# Mutating a minibinder against a barstar domain protein

The target is a barstar (barnase inhibitor) domain-containing protein from Eubacteriales.

Target sequence: MKKEKIITLDLTGCKYLGEIHQRIKKAFDFPDFYGENWSAFDDLLWSECDADKVIVLGEKAVSEELRPSVKMIYKILKEFQEHCAKYDEQVEIEIRS

Starting binder: MKLKFFLKMVANVKPFIPEFIEFHRENPGDADYVMYYFSSNPKYGLTKFDARFLYYLTRDEIQ

The two are predicted to dock like this:
């Protein structure tokens, strides 16, 4: 039985959108051609991600200007989870402050 | 992507390929609208990722 794959996205201390996308790139191990935008995150998530669980840390520790970006992360992850569930693939999303 | 997940996606979207191609030909240059049409209409039962997959499967047929 294969070991459960867990991705941890730590947003603690991000002040700029570019930092968020760099954290995403690192956490999800996206290739160097990652375009660092929401469409790229969405596209690579469904095509590349085989995680069983995604943990998001530090949402309260980002600047207020980045709250819409945090909401966008949750929206995209939820849509991915729902897509996987349609095909009987479970992806757990856990949000930790 | 897991192989069985990929195969399930192919099987699920395959019946919509002819209709997707026809609709895209009627709306040339508007791939985003075509994908939205198929993912937002409940009668298809398609996610946005299913619709994107349909686009990638069919984009060479629009010529």
């Amino acid at each position: 039985m294969k070991k459960e794959k867990i991705i941890t996205l730590d947003l603690t201390g991000c002040k700029y959108l570019g930092e968020i996308h760099q954290r995403i790139k690192k956490a999800f191990d996206f290739p160097d051609f990652y375009g660092e935008n929401w469409s790229a995150f969405d596209d690579l998530l469904w095509s590349e991600c085989d995680a069983d669980k995604v943990i998001v840390l530090g949402e309260k520790a980002v600047s207020e200007e980045l709250r819409p970006s945090v909401k966008m992360i949750y929206k995209i992850l939820k849509e991915f989870q729902e897509h996987c569930a349609k095909y009987d693939e479970q992806v757990e999303i856990e949000i930790r402050s | 992507m897991k192989l069985k997940f990929f195969l399930k996606m192919v099987a699920n979207v395959k019946p919509f390929i002819p209709e997707f191609i026809e609709f895209h030909r009627e709306n040339p240059g508007d791939a985003d609208y075509v994908m939205y049409y198929f993912s937002s209409n409940p009668k298809y039962g398609l996610t946005k990722f299913d619709a994107r997959f349909l686009y990638y499967l069919t984009r060479d047929e629009i010529q």

All structures and outcomes here are computed predictions, and none has been checked by experiment.

## Round 1: K48->N

Binder K48, in helix 3, forms salt bridges with target D42 and E79 and lies near the like-charged target K75. With K48->N, predicted binding is weaker, and the starting design remains the baseline. The mutant cannot be placed reliably on the target. A short, neutral asparagine probably gives up more attraction to the acidic residues than it saves in repulsion.

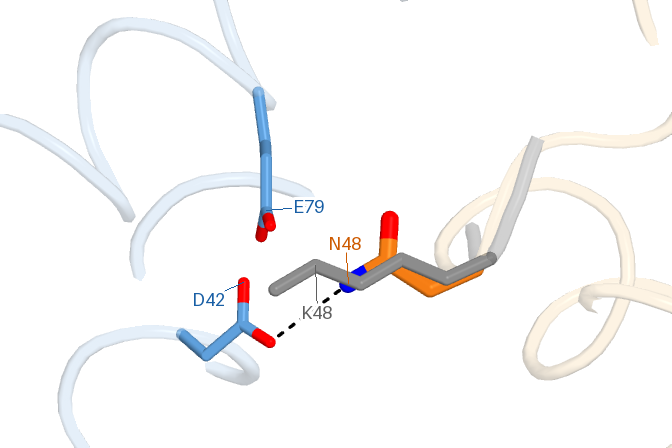
K48->N beside target D42 and E79, with the old side chain in gray, the new one in orange and target residues in blue. Only one of the repeated predictions is pictured each time, with dashes for its possible hydrogen bonds; the text follows the consensus of the predictions, so the two can differ.

## Round 2: N12->I, D50->S and F53->V

In binder helix 1, N12 rests against target Y87. In helix 3, binder D50 pairs with target K86 and hydrogen-bonds to Y87, while binder F53 lies against target W46. Together, N12->I, D50->S and F53->V make predicted binding much weaker. No dependable complex emerges. Losing a salt bridge and shrinking the cover over W46 could both contribute, but their effects cannot be separated.

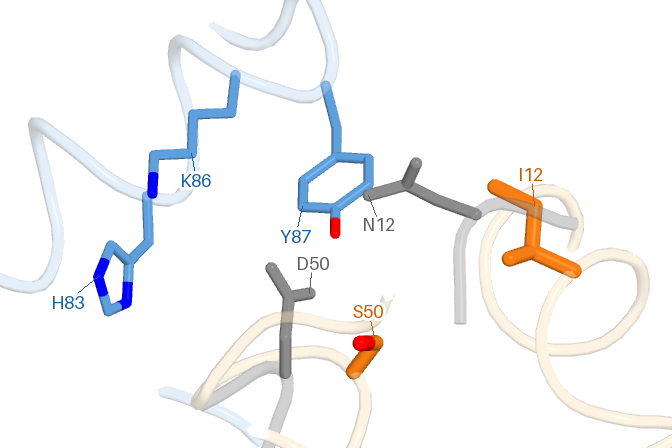
D50->S and N12->I with target H83, K86 and Y87.

## Round 3: F5->L, M9->R and N12->S

These mutations all fall in binder helix 1, where F5 touches target C84, Y87 and E89, M9 touches target W46, H83 and Y87, and N12 touches target Y87. Predicted binding weakens, and the binding mode becomes uncertain. A charge forced among the target's rings at position 9 is one possible cause, though no mutation is isolated.

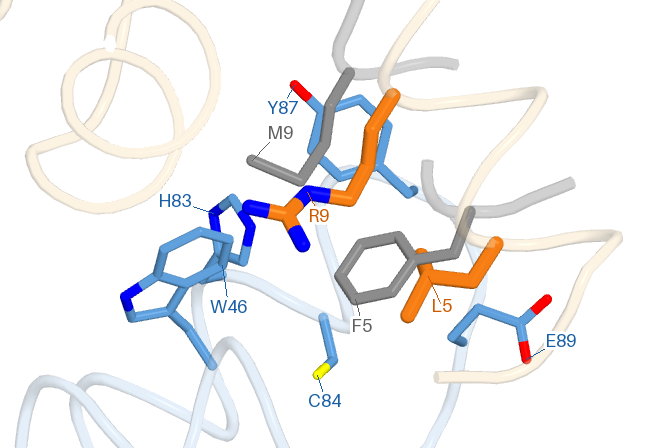
F5->L and M9->R with target W46, H83, C84, Y87 and E89.

## Round 4: M9->F

M9->F puts an aromatic ring where the binder's methionine meets target W46, H83 and Y87. The result is weaker predicted binding, so the baseline keeps M9. There is no trustworthy structure to inspect, but a rigid ring may fit this space less easily than a flexible chain.

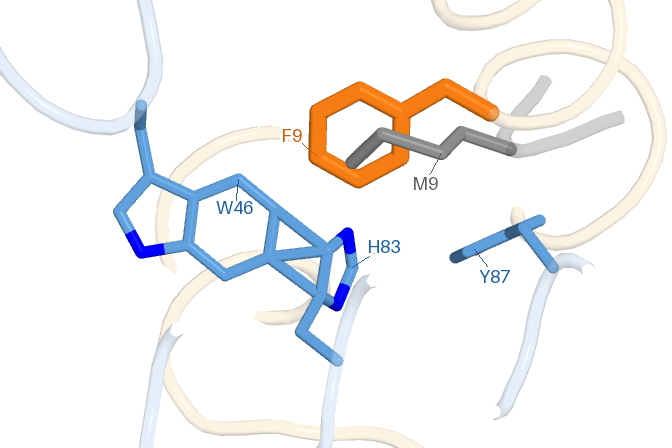
M9->F among target W46, H83 and Y87.

## Round 5: F5->S

Binder F5, early in helix 1, lies against target C84, Y87 and E89, and F5->S trades its ring for a small hydroxyl group. Predicted binding is stronger, and this design becomes the baseline.

S5 hydrogen-bonds to target E89 and the backbone of Y87. Binder M1 gains backbone-to-backbone hydrogen bonds with target W46 and C49, plus contact with H83. In exchange, binder K2 loses its salt bridge to target E89, and binder K8 its bond to the Y87 backbone. The smaller side chain probably gives the binder's N-terminus room to settle against the target.

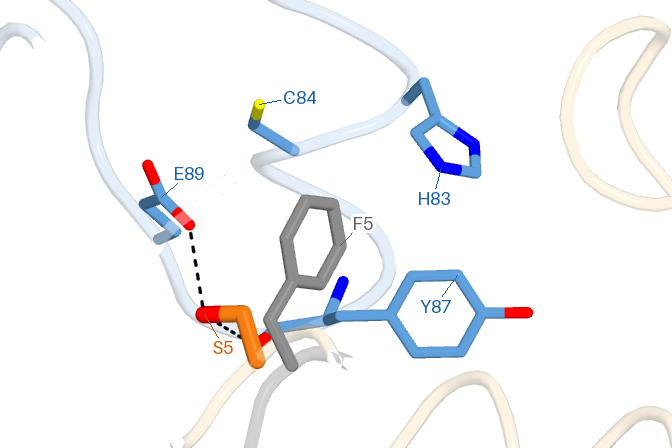
F5->S with target H83, C84, Y87 and E89.

## Round 6: F49->Y

Binder F49, in helix 3, is surrounded by target D42, W46, E79, F80 and H83. Adding a hydroxyl through F49->Y leaves predicted binding about the same, and the baseline keeps F49. The tyrosine holds the same neighbors and adds a hydrogen bond to D42. That bond may only repay the cost of stripping water from the polar groups.

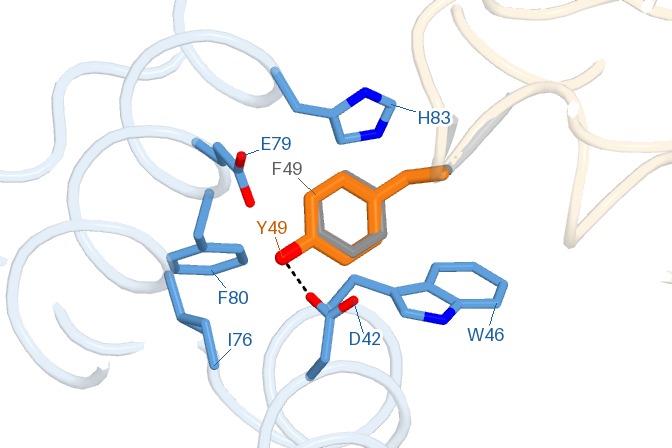
F49->Y with target D42, W46, I76, E79, F80 and H83.

## Round 7: M9->Q

M9->Q places a polar side chain of similar length at the binder position touching target W46, H83 and Y87. Predicted binding is essentially unchanged, so the mutation is not carried forward from this round. Q9 hydrogen-bonds to W46 and stays against W46 and Y87. Binder K2 swaps a hydrogen bond to the backbone of target D50 for simple contact. A flexible, neutral chain seems acceptable here even with a polar tip.

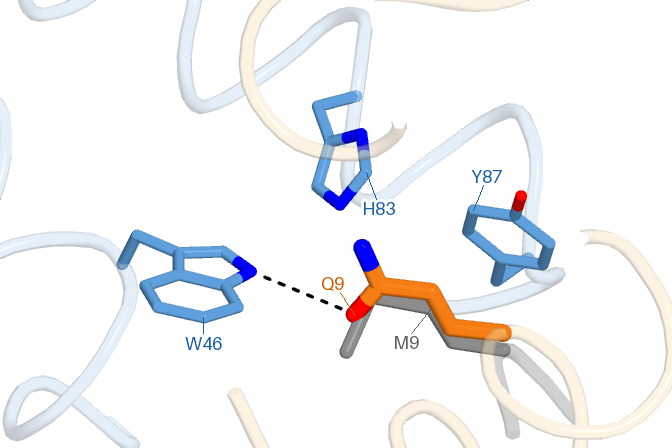
M9->Q beside target W46, H83 and Y87.

## Round 8: K2->Y, V13->M and K48->E

K2, in the binder's N-terminal loop, forms a salt bridge with target D52 and hydrogen bonds with target D50 and E89. Binder V13, in helix 1, only grazes target Y87, and binder K48 pairs with target D42 and E79. With all three mutated, predicted binding is far weaker. The binder finds no convincing placement. A likely reason is that both lysines are removed from acidic surroundings, with E48 adding repulsion, although each mutation's share is unknown.

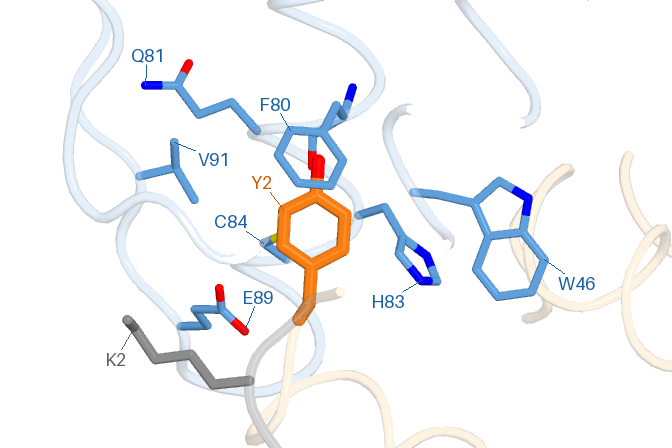
K2->Y, laid onto the earlier design's pose, with target W46, F80, Q81, H83, C84, E89 and V91.

## Round 9: N12->H, E22->A and F49->Y

Binder N12 hydrogen-bonds to target Y87, binder E22 lies further along helix 1 without lasting target contact, and binder F49 fills the site by target W46 and F80. The combination makes little difference to predicted binding, and the baseline stands. H12 still touches Y87 but now bonds to target K86, Y49 again bonds to target D42, and A22 has no steady partner. Position 12 may simply exchange one hydrogen bond for a comparable one.

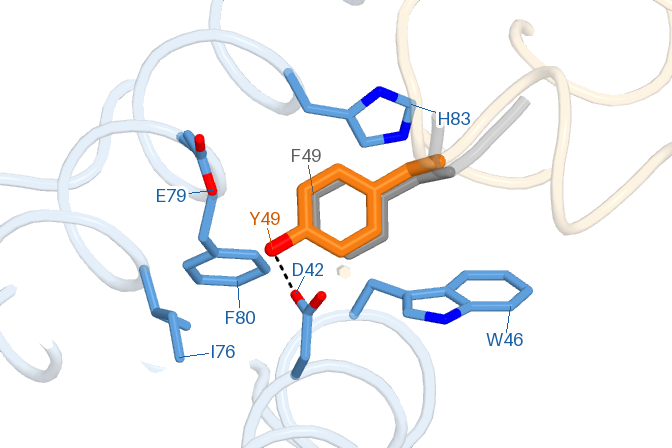
F49->Y amid target D42, W46, I76, E79, F80 and H83.

## Round 10: M1->Q, K2->R and S5->W

At the binder's N-terminus, M1 bonds through its backbone to target W46 and C49 and touches H83 and Y87. K2 pairs with target D52, and S5 bonds to target Y87 and E89. Much weaker predicted binding follows from mutating the three together. The modelled complex is too uncertain to read. Tryptophan may crowd the space that serine opens, but the other mutations could matter as well.

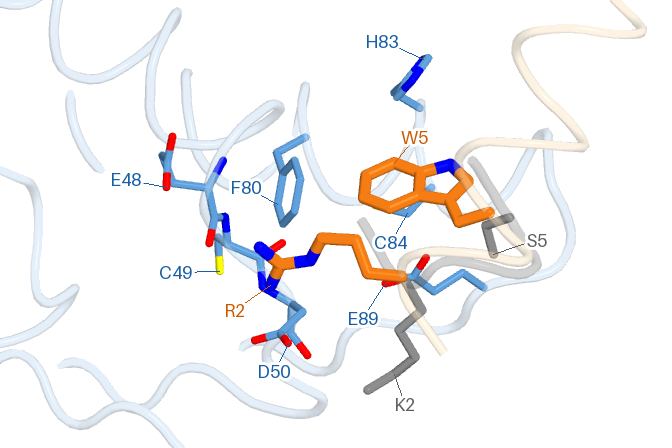
K2->R and S5->W, laid onto the earlier design's pose, with target E48, C49, D50, F80, H83, C84 and E89.

## Round 11: K2->T

Binder K2 reaches target D52 and the backbone of target D50, while its own backbone bonds to target E89. K2->T alone makes predicted binding far weaker. No reliable arrangement is found for the mutant. Threonine has neither the length nor the charge to pair with D52, which suggests that the lysine helps anchor the N-terminal loop.

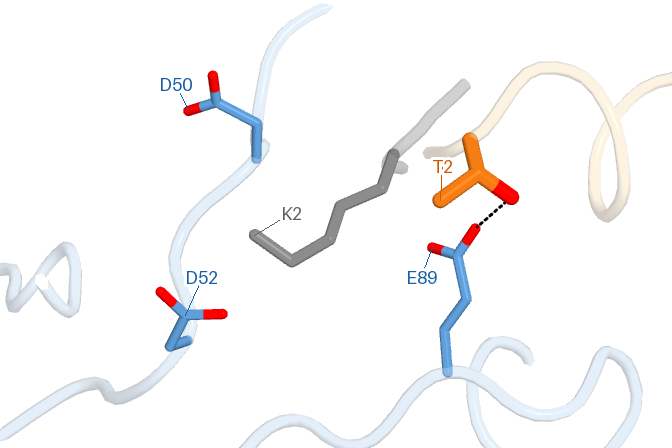
K2->T with target D50, D52 and E89.

## Round 12: M9->I

M9->I keeps this binder position hydrophobic but presents a branched side chain to target W46, H83 and Y87. Predicted binding comes out much weaker. Of those neighbors, I9 touches only Y87, and binder S5 and N12 lose their hydrogen bonds to that residue. New contacts from binder M1 to target E89 and binder F6 to target S47 do not compensate. Reach and shape appear to matter more here than hydrophobicity.

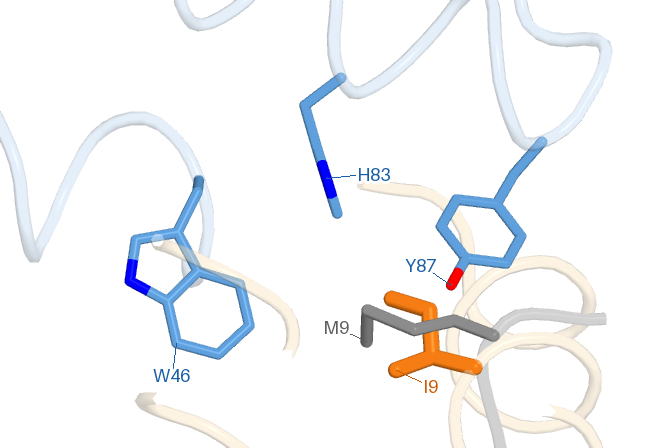
M9->I with target W46, H83 and Y87.

## Round 13: M9->R, F49->Y and Y56->E

Binder M9, F49 and Y56 all contact target W46, and Y56, in helix 3, also hydrogen-bonds to target D43. For the triple mutant, predicted binding is far weaker, with no well-defined complex. Since F49->Y is neutral alone, suspicion falls on the new charges: R9 would sit among aromatic rings, and E56 would face the acidic D43.

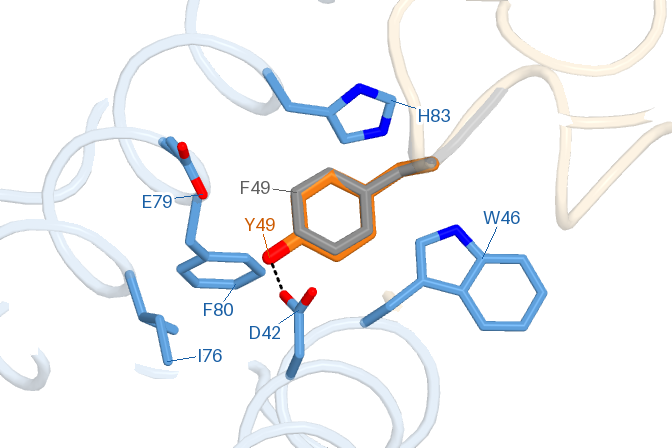
F49->Y next to target D42, W46, I76, E79, F80 and H83.

## Round 14: S5->R

Binder S5 hydrogen-bonds to target E89 and the Y87 backbone, and S5->R replaces it with a long, positive side chain. Predicted binding is weaker than for the baseline. R5 forms a salt bridge with E89, touches target C84 and Y87, and bonds to the backbones of target W46 and C49. Binder M1 loses its own bonds to those backbones and shifts to target S47. The arginine seems to displace the N-terminus, at a cost its new contacts do not cover.

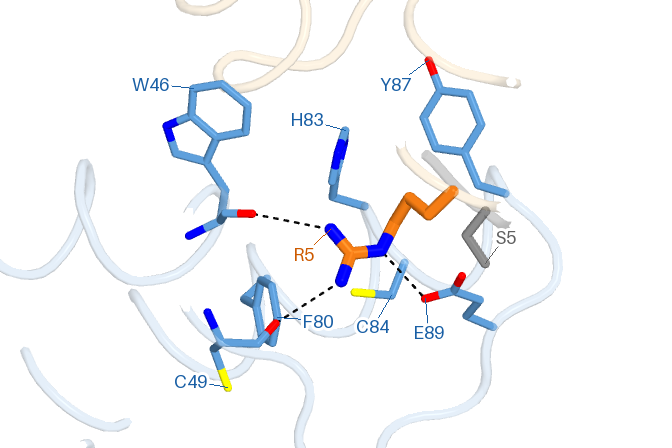
S5->R with target W46, C49, F80, H83, C84, Y87 and E89.

## Round 15: M9->Q, F49->Y and F53->M

These binder positions all border target W46. M9 also touches target H83 and Y87, and F49 touches target D42, E79, F80 and H83. Predicted binding becomes much stronger, and all three mutations join S5 in the baseline.

Q9 hydrogen-bonds to both W46 and H83, Y49 bonds to D42, and M53 lies against W46. Binder F6 gains contact with target S47, while binder K2 and S5 lose their bonds to the target backbone. M9->Q and F49->Y are each neutral alone, so a flexible M53 may let them seat better. However, F53->M is never tried alone, nor the other two as a pair, so the gain belongs to the combination.

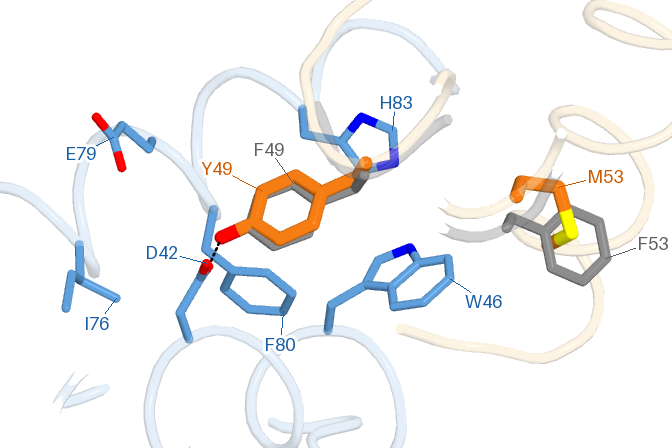
F49->Y and F53->M with target D42, W46, I76, E79, F80 and H83.

## Round 16: R52->Q

Binder R52, in helix 3, forms salt bridges with target D42 and D43 and leans on W46. Removing its charge with R52->Q weakens predicted binding. Q52 still touches W46 and hydrogen-bonds to D43, and binder Q9 gains packing against W46. A neutral hydrogen bond is apparently a poor substitute for charge pairing at this acidic patch.

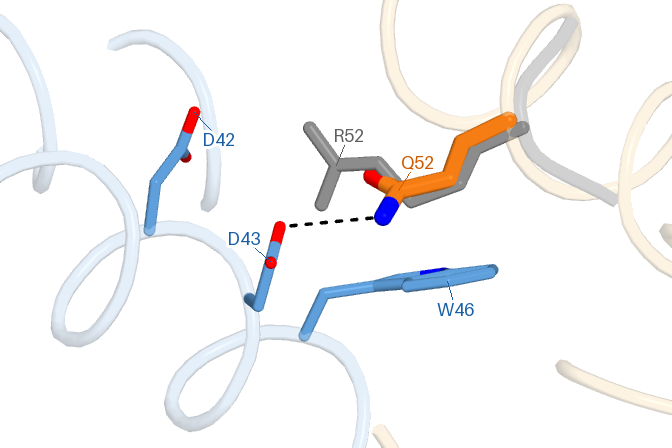
R52->Q with target D42, D43 and W46.

## Round 17: M1->Y

Binder M1 nestles against target W46, H83 and C84, with backbone hydrogen bonds to target W46 and C49. After M1->Y, predicted binding is far weaker. Y1 keeps the same neighbors and bonds to H83, but loses the backbone bond to W46. Binder K2 trades its backbone bond to target E89 for a salt bridge and leaves target D50, and binder F6 leaves target S47. The bulkier ring probably pushes the N-terminal segment out of position.

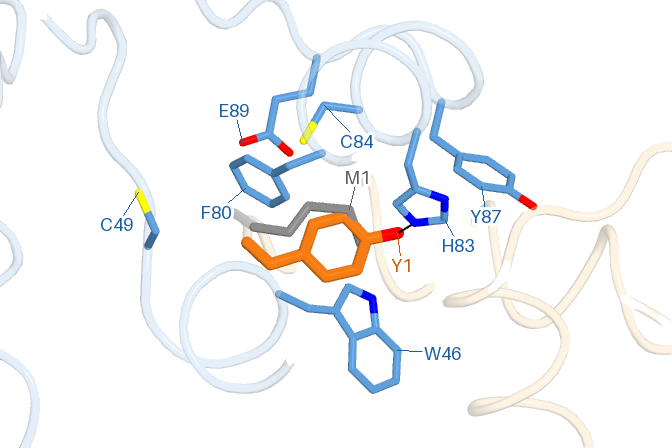
M1->Y with target W46, C49, F80, H83, C84, Y87 and E89.

## Round 18: L46->I

Binder L46, in the loop before helix 3, makes only glancing contact with target K86. L46->I gives weaker predicted binding and is not kept. I46 brushes K86 just as lightly, so the contacts do not explain the result.

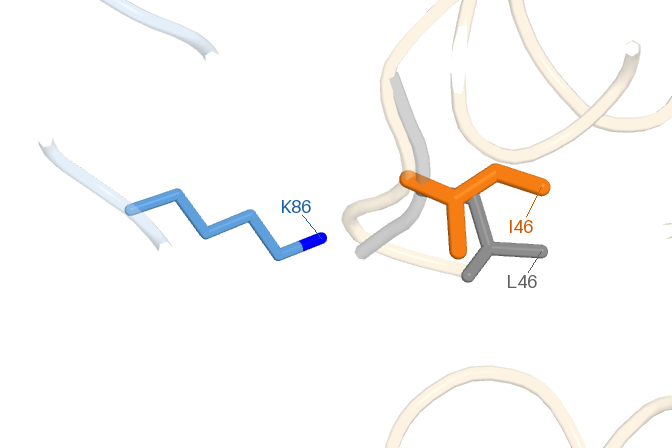
L46->I near target K86.

## The design with F5->S, M9->Q, F49->Y and F53->M

The best design overall is the baseline from round 15. Its interface is modelled with confidence, and its predicted binding is much stronger than that of the starting binder.

Final binder: MKLKSFLKQVANVKPFIPEFIEFHRENPGDADYVMYYFSSNPKYGLTKYDARMLYYLTRDEIQ

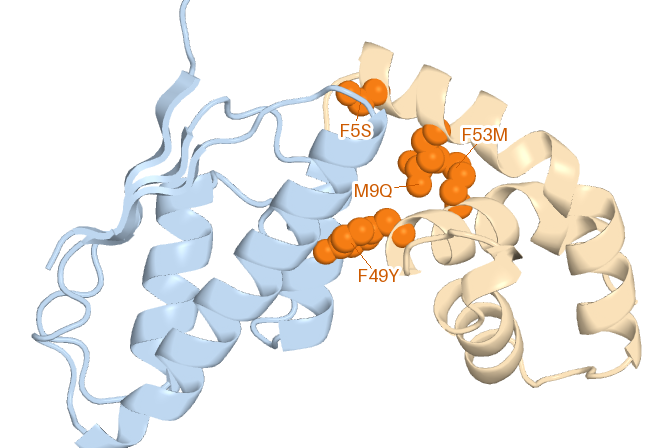
The whole final complex, with the target in pale blue, the binder in pale orange and side chains that differ from the start as orange spheres.

## What this target wants from a binder

The predictions favor a close fit around target W46, H83 and Y87. Binder position 49 suits an aromatic ring, and position 9 a slender, neutral chain such as methionine or glutamine rather than phenylalanine or isoleucine. Q9, Y49 and M53 together are the best combination seen. Binder N12, D50 and Y56 also line this surface, though none is mutated alone.

On either side, the predictions favor long, positive side chains: binder K48 and R52 facing target D42, D43 and E79, and binder K2 facing target D52. At the N-terminus, they favor M1 with a small serine at position 5, which appears to let the two backbones pair.

The changes to avoid are removing those positive charges, putting an aromatic ring at position 1 or a large residue at position 5, and making position 9 rigid or branched.